# Side-chain changes in an antibody Fv designed against a DUF2218 protein

The target was a DUF2218 domain-containing protein from Pseudomonadota: MLTSSARFETQNGSKYMQQLFRHFAHKIEVEVDAHHGRATLGPGPLKMEADASGLSVKVSAEDVRGIIEARYIVDKHLVVFAFRDGFSGFAWSLDETALA

The starting Fv, with its heavy chain (HC) and light chain (LC) each numbered sequentially, was: VH: QVQLVESGPGLVQPSQSLSITCTVSGFSLTDYGVHWVRQSPGKGLEWLGVIRGRGSTTYNAAFISRLSITKDNSKSQVFFKMNSLQPNDTAVYYCDRSDFDNYRVDYWGQGTLVTVSA VL: DVLMTQSPLSLPVSLGDQASISCRSSQTLDDLLVKSYVEWYLQKPGQSPKLLIYKSSKRFYGVPDRFSGSGSGTDFTLKISRVEAEDLGVYYCFQRTPKQSTFGGGTKLEIK

Predicted complex (target, then binder):
């Protein structure tokens, strides 16, 4: 399983994360509070963490196509809430395989 | 090891409320959710609702008007309450662990039989 | 309302046979954000159900590799390559959604 990670610096990380997950909750099961969010996207798991300085994200998928799809899902939806802070998508890195 | 144990009243009179306690061990209720399911000869397995690690709940629409699921994380207990029982609510009631990260409902309790007298 | 329909309701077999159990959901939720999954459980007589397969195709811990799951969208299948006596019981499929979760009606695997 491949993993991709990113971080966006903002004072509104928790707010944006909660807005994003509330939006996802219409279609998929989510767990979210002020500091953590998680869900299983079609391509694979999504995890986010919010702190005072920003919002970190990790997506996982079986292959590179799934990673691209997961990144798109996150970026497409988050920009709706966070564009005023200058968010135009995460600067994603491709990480090593996560646990099976 | 992961274990869930349901403790309920056994016999309930019509129109009364049912209270069942699910006591869990081997995991934290802040990390895992708990589903409630019942099984009856006429209806098979019926999903009733879930309480998640952070405390949010979702209920089967057919039961939402009379069902409440709460928990005490520090006591490792989940509380199931259902009001206005009728004889067709006679069933074995289960609590099940939900592993959100792995997207599975994996461990079941042994179940507790609840009989609603006619 | 998502309904899960299992077939067959009863599946008589001889030990060593291959068995195939079908589960169909009444609607698909699949799109880029959503992928439909099922879980498969075995309930042996006098026991609570035990998880066999999750995410439609992944075996849970301790489940023999003679069990395999497949399917997507609305159609899902559980296969047992060689039935053993310990495999007898009732099999259930289960699907979760944000609003509601639903079990299939069950398939009884029994010796002819």

All structures and outcomes below were computed rather than measured, and remain unverified predictions.

1. HC Phe100→Tyr / LC Leu33→Ile / LC Val34→Met / LC Arg96→Pro: a far worse predicted binder than the starting design. The mutant could not be placed reliably on the target, so only the original contacts were known. HC Phe100, in CDR-H3, had rested against target residues Glu29 to Glu31, Arg38 and Ala39. In CDR-L1, LC Leu33 and Val34 had covered target Lys27 and Ile28, while LC Arg96, in CDR-L3, had formed a salt bridge with target Glu29. Proline cannot supply that charge, but any of the changes could have contributed.

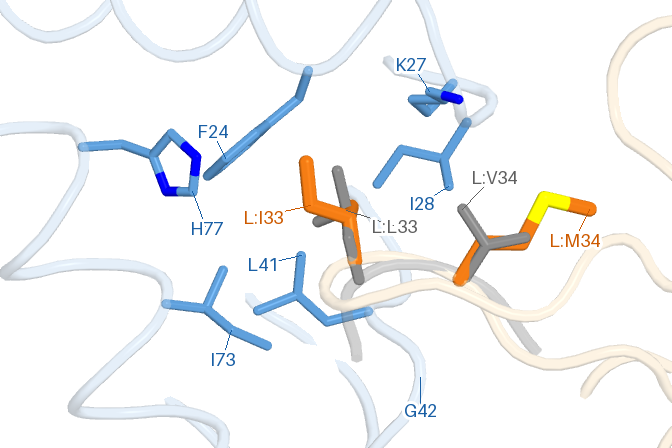
LC Leu33→Ile / LC Val34→Met near target Phe24, Lys27 and Ile28, with old side chains in gray, new ones in orange and target residues in blue. The close-ups each come from a single predicted structure, whose polar contacts are dashed; some don't hold up in repeat predictions, and the text doesn't count them.

2. HC Gly53→Ser / HC Arg54→Tyr / LC Leu32→Phe / LC Arg96→Tyr was likely a large setback. Again no dependable complex emerged. In CDR-H2, HC Gly53 had made a backbone hydrogen bond to target Glu31, and HC Arg54 had lain against target Glu31 and Asp33. LC Leu32 had contacted Glu69, Tyr72 and Ile73 along a target helix. Added bulk or the missing LC Arg96 charge might have been responsible.

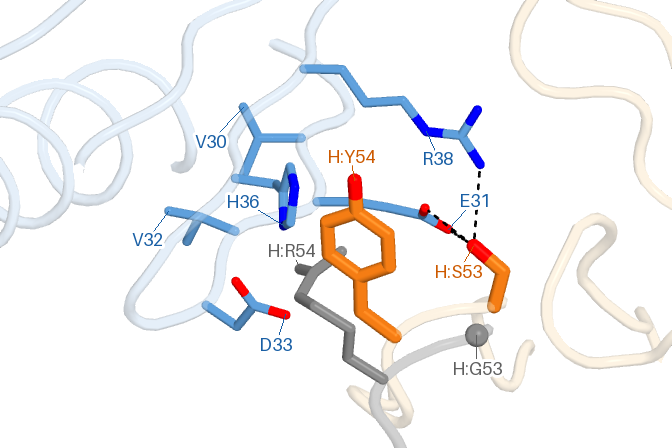
HC Arg54→Tyr / HC Gly53→Ser near target Glu31, Asp33 and Arg38.

3. According to the prediction, HC Asp101→Gln / HC Tyr103→Phe / LC Arg96→Asn / LC Pro98→Gly made the binder much worse at holding the target. Its position on the target was uncertain. The mutant lacked the charges that had paired HC Asp101 with target Arg38 and Lys47, and LC Arg96 with target Glu29. It also lacked the LC Pro98 ring, which had met target Lys27 and Ile28; HC Tyr103 had only grazed target Thr40. All three mutants without LC Arg96 fared badly, although none isolated that change.

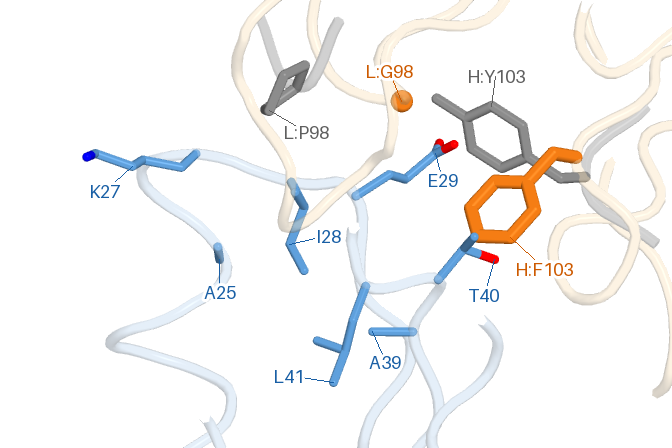
HC Tyr103→Phe / LC Pro98→Gly, overlaid on the earlier design's pose, near target Lys27, Ile28 and Thr40.

4. With HC Arg54→Phe, the modelled complex seemed far more tightly bound. Arginine had touched target Glu31 and Asp33 without forming a salt bridge. Phenylalanine kept the Glu31 contact, gained a backbone hydrogen bond to that residue, and reached target Val32 and the strand residues His36 and Arg38. A flat, uncharged ring probably covered this surface better, and avoided placing a positive charge near target Arg38. This mutant became the best design so far.

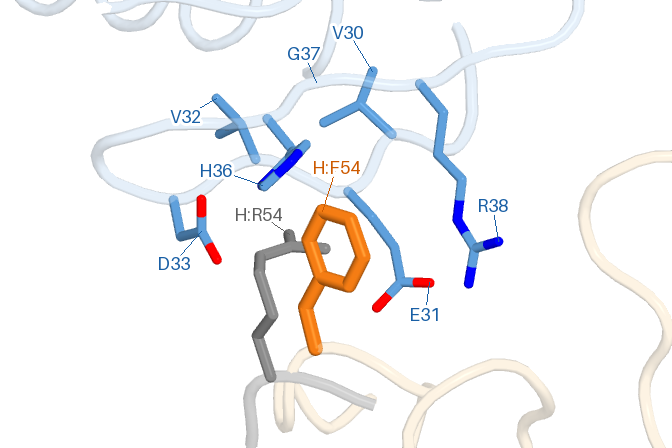
HC Arg54→Phe near target Glu31, Val32, His36 and Arg38.

5. LC Leu33→Ile: essentially no change in predicted binding. Leucine had contacted target Phe24, Lys27 and Ile28, whereas isoleucine contacted Ile28 and His77. Both kept a hydrogen bond between their own backbone and that of target Gly42. The site apparently accepted either branched hydrophobic side chain, and the best design so far retained leucine.

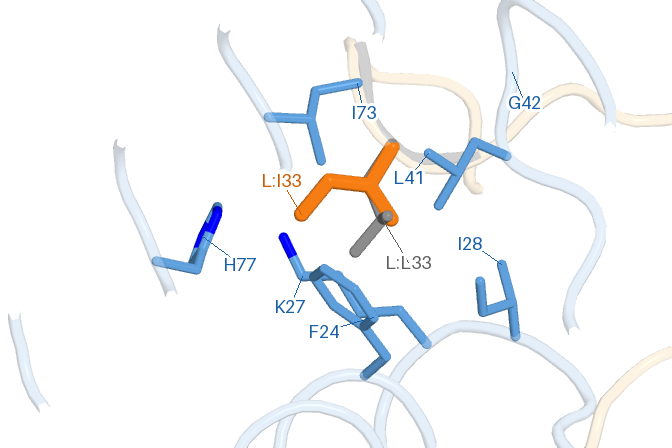
LC Leu33→Ile near target Phe24, Ile28, Gly42 and His77.

6. HC Gly53→Tyr / HC Phe100→Trp / LC Leu33→Tyr / LC Val34→Glu was likely a major step back from the best design so far. The prediction gave no trustworthy arrangement of the partners. Larger aromatic side chains at established contact positions may have crowded the interface, and glutamate at LC 34 would have put a charge where valine had met hydrophobic target Ile28. These effects could not be separated.

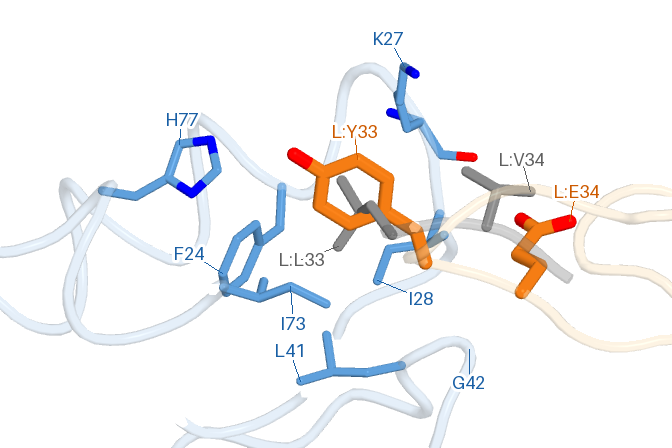
LC Leu33→Tyr / LC Val34→Glu near target Phe24, Lys27 and Ile28.

7. The prediction was that HC Thr30→Met / HC Gly53→Ser / HC Tyr103→Val / LC Tyr37→Gly left the binder far less able to hold the target. No reliable binding geometry was found. HC Thr30 had only brushed target Arg38, as had HC Tyr103 with target Glu29 and Thr40, and LC Tyr37 with target Gly42. Such light contacts explained little. The tyrosines may have supported the binding loops, or the loss of HC Gly53 may have mattered.

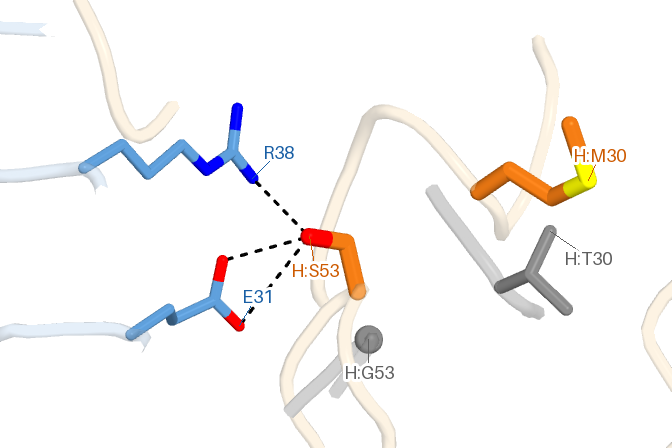
HC Gly53→Ser / HC Thr30→Met near target Glu31 and Arg38.

8. With HC Gly53→Ser / HC Arg104→Met / LC Lys35→Arg / LC Pro98→Ser, the predicted complex seemed more loosely bound. HC Ser53 kept the backbone hydrogen bond and added hydrogen bonds to target Glu31 and Arg38. LC Arg35 settled against target Gly42, LC Ser98 preserved proline's contacts, and HC 104 made no lasting contact in either form. Target Arg38 gained contact with HC Asp101 but lost both the HC Phe54 ring and its hydrogen bond to the HC Asp31 backbone. That rearrangement may have offset the new bonds.

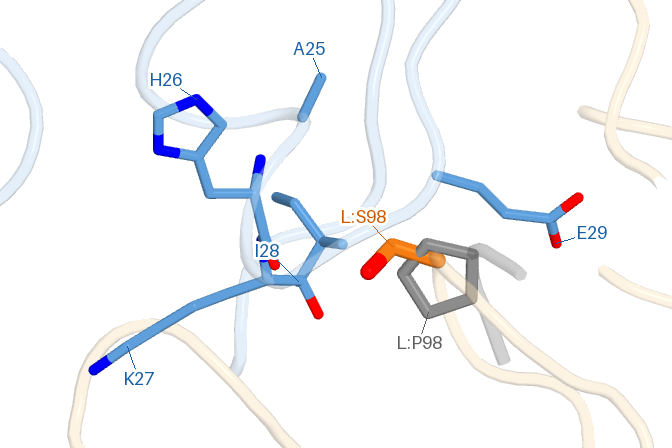
LC Pro98→Ser near target Lys27 and Ile28.

9. LC Pro98→Ser: about the same predicted binding as the best design so far. Serine stayed against target Ile28 but lost Lys27, and HC Phe54 again lost contact with target Arg38. Neither the proline nor that particular ring contact therefore seemed essential, and the decline in mutant 8 probably required its other changes. The serine was not carried forward.

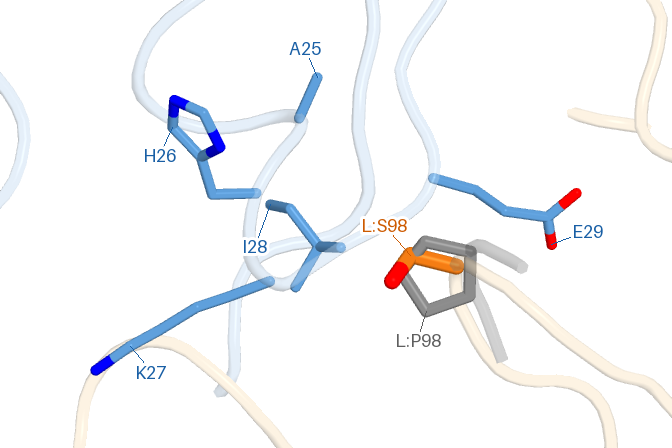
LC Pro98→Ser near target Lys27, Ile28 and Glu29.

10. HC Phe100→Glu was likely a severe setback. This change alone left the Fv without a well-defined position on the target. Phenylalanine had spanned the target's Glu29 to Glu31 loop and the strand bearing Arg38 and Ala39. Glutamate removed that broad nonpolar surface and introduced a negative charge near two target glutamates, a plausible double penalty.

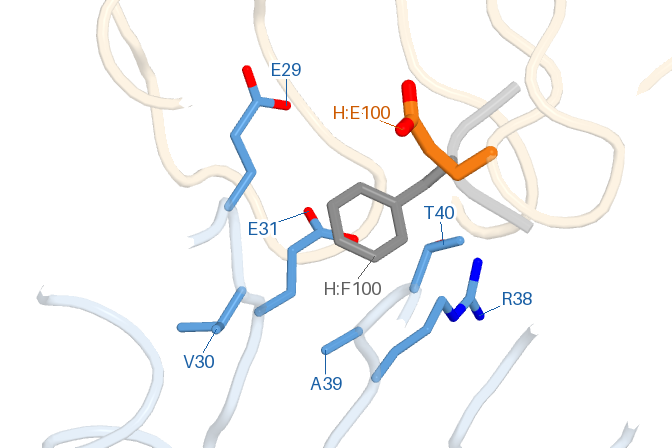
HC Phe100→Glu near target Glu29, Glu31, Arg38 and Ala39.

11. According to the model, LC Leu33→Ser greatly weakened the binder's hold on the target. Serine touched and hydrogen-bonded to target Glu69, giving up Phe24, Lys27, Ile28 and the Gly42 backbone bond. Neighboring LC Leu32 shifted from target Glu69 and Tyr72 to Phe24. HC Asp101 lost its salt bridge to target Arg38, although HC Phe100 gained a backbone hydrogen bond to target Thr40. Since isoleucine had been tolerated, hydrophobic bulk at LC 33 probably anchored the loop.

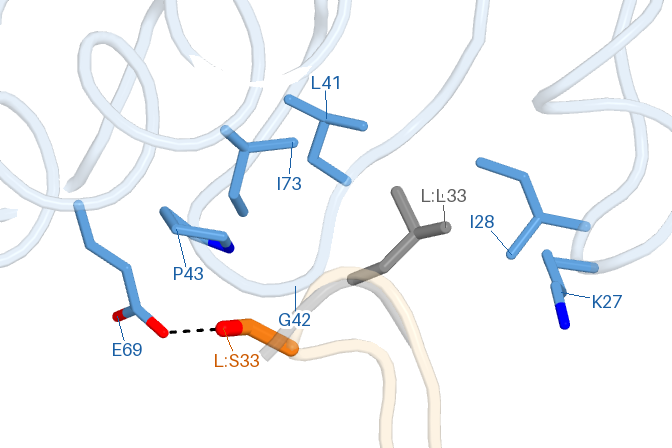
LC Leu33→Ser near target Ile28, Gly42 and Glu69.

12. With HC Gly53→Asp, the computed complex seemed much more loosely bound. No credible placement remained. Glycine had brought the CDR-H2 backbone within hydrogen-bonding distance of target Glu31, so aspartate probably added both crowding and charge repulsion. Mutant 8 had shown that a small, neutral serine could at least preserve that bond.

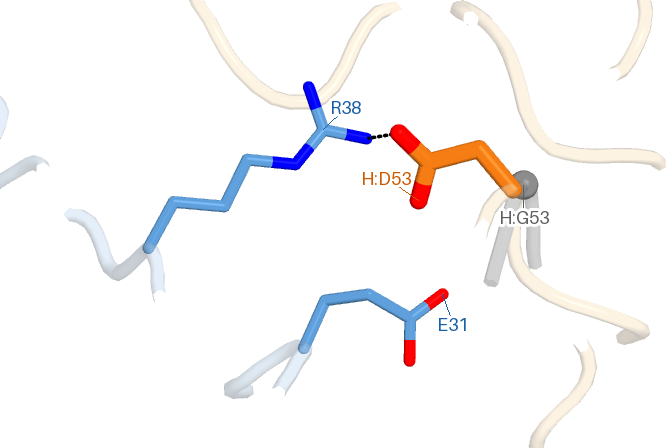
HC Gly53→Asp near target Glu31 and Arg38.

13. HC Phe54→Leu / HC Phe100→Trp / LC Asp31→Ala / LC Leu32→Tyr: a worse predicted binder. HC Leu54 kept the ring's contacts except target Arg38, and HC Trp100 lost target Ala39. LC Ala31 could not make aspartate's salt bridge to target Lys27. LC Tyr32 retained target Ile73 but exchanged Glu69 and Tyr72 for His77. HC Asp101 also lost its salt bridge to target Arg38, and CDR-L1 lost further contact with target Lys27 and Ile28. New backbone hydrogen bonds from HC Thr30, Gly55 and Ser56 apparently did not compensate.

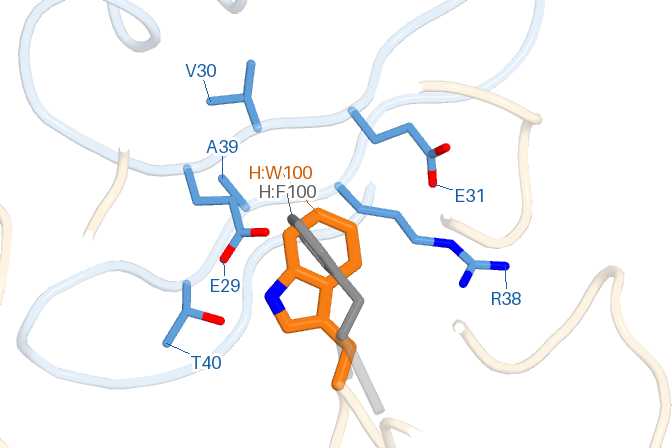
HC Phe100→Trp near target Glu29, Glu31 and Arg38.

14. HC Ser56→Gln / LC Val34→Leu / LC Tyr37→Asn / LC Pro98→Leu was likely a large setback. The mutant's placement was unresolved. HC Ser56 and LC Tyr37 had made only marginal contact, with target Glu31 and Gly42 respectively. LC Val34 and Pro98 had both rested on target Lys27 and Ile28, where two larger leucines may have been hard to accommodate.

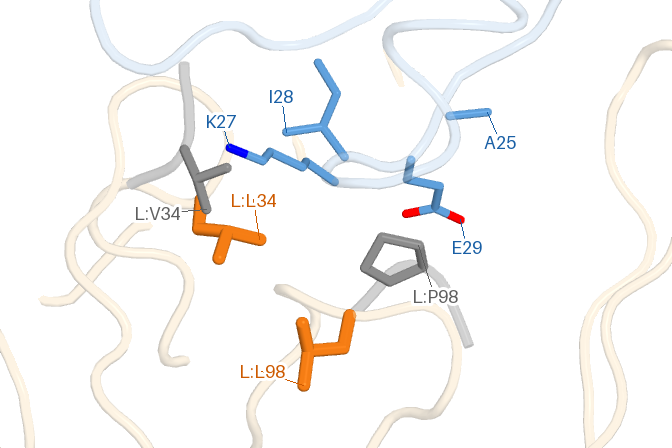
LC Pro98→Leu / LC Val34→Leu, overlaid on the earlier design's pose, near target Lys27 and Ile28.

15. According to the prediction, HC Tyr32→Asp / HC Asn102→Tyr / LC Leu33→Ile / LC Lys58→Arg made the binder better at holding the target. LC Ile33 contacted target Phe24, Ile28 and His77 and kept the Gly42 backbone bond. LC Tyr37 gained a hydrogen bond to that same backbone, and LC Leu32 reached target Lys76. HC Phe100 left target Glu29 to Glu31 and gained Lys47. HC Asp32 only grazed target Arg38, HC Tyr102 made no persistent contact, and LC Arg58 lost lysine's salt bridge to target Glu62. Isoleucine alone had been neutral, so the gain may have reflected a collective resettling of the loops. All four changes entered the best design so far.

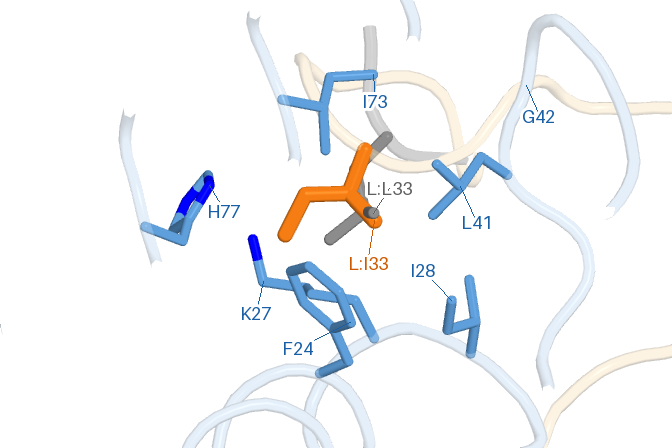
LC Leu33→Ile near target Phe24, Ile28, Gly42 and His77.

16. With HC Gly53→Ser / HC Ser98→Phe / LC Thr97→Gly / LC Pro98→Tyr, the modelled complex seemed far more loosely bound. HC Ser53 again added hydrogen bonds to target Glu31 and Arg38. LC Tyr98 extended across target Ala25 to Ile28 and hydrogen-bonded to the Ala25 backbone. LC 97 remained marginal to target Glu29, and HC 98 had no stable target contact. These contacts did not explain the decline, though the bulky HC Phe98 might have distorted CDR-H3.

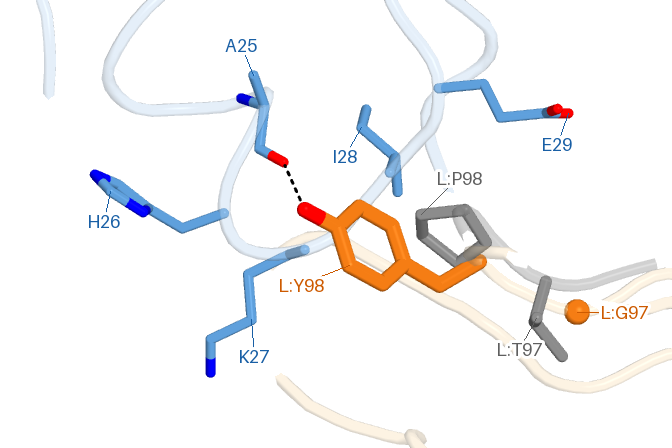
LC Pro98→Tyr / LC Thr97→Gly near target Ala25, Lys27, Ile28 and Glu29.

The best design overall was mutant 15, carrying HC Tyr32→Asp / HC Arg54→Phe / HC Asn102→Tyr / LC Leu33→Ile / LC Lys58→Arg. It had a confidently modelled interface and was predicted to bind far better than the starting Fv.

Its sequence was: VH: QVQLVESGPGLVQPSQSLSITCTVSGFSLTDDGVHWVRQSPGKGLEWLGVIRGFGSTTYNAAFISRLSITKDNSKSQVFFKMNSLQPNDTAVYYCDRSDFDYYRVDYWGQGTLVTVSA VL: DVLMTQSPLSLPVSLGDQASISCRSSQTLDDLIVKSYVEWYLQKPGQSPKLLIYKSSRRFYGVPDRFSGSGSGTDFTLKISRVEAEDLGVYYCFQRTPKQSTFGGGTKLEIK

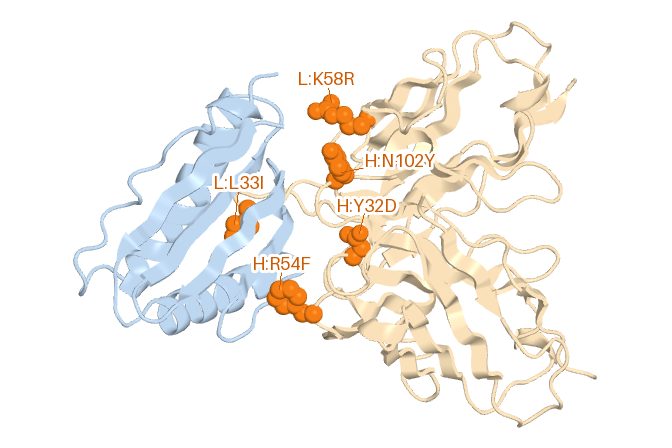
The whole final complex, with the target in pale blue, the binder in pale orange and side chains that differ from the start as orange spheres.

The predictions favored nonpolar anchors on both chains. These were phenylalanine at HC 54 against target Glu31, Val32, His36 and Arg38; phenylalanine at HC 100 against target Arg38, Ala39 and Lys47; and leucine or isoleucine at LC 33 against target Phe24 and Ile28. LC Leu32 covered the target helix at Tyr72, Ile73 and Lys76, while LC Val34 and Pro98 flanked target Ile28.

Around these anchors, the favored design paired HC Arg52 with target Glu29, HC Asp101 with target Lys47, and LC Asp31 with target Lys27. Backbone hydrogen bonds joined HC 53 and 54 to target Glu31, HC 31 to target Arg38, and LC 33 to target Gly42.

The predictions argued most clearly against aspartate at HC 53, glutamate at HC 100 and serine at LC 33. Keeping HC Gly53, LC Arg96 and LC Tyr37 also looked prudent, since every mutant replacing one fared worse, although the evidence for the last two came only from combined changes. Extra hydrogen bonds or larger side chains did not by themselves signal better predicted binding.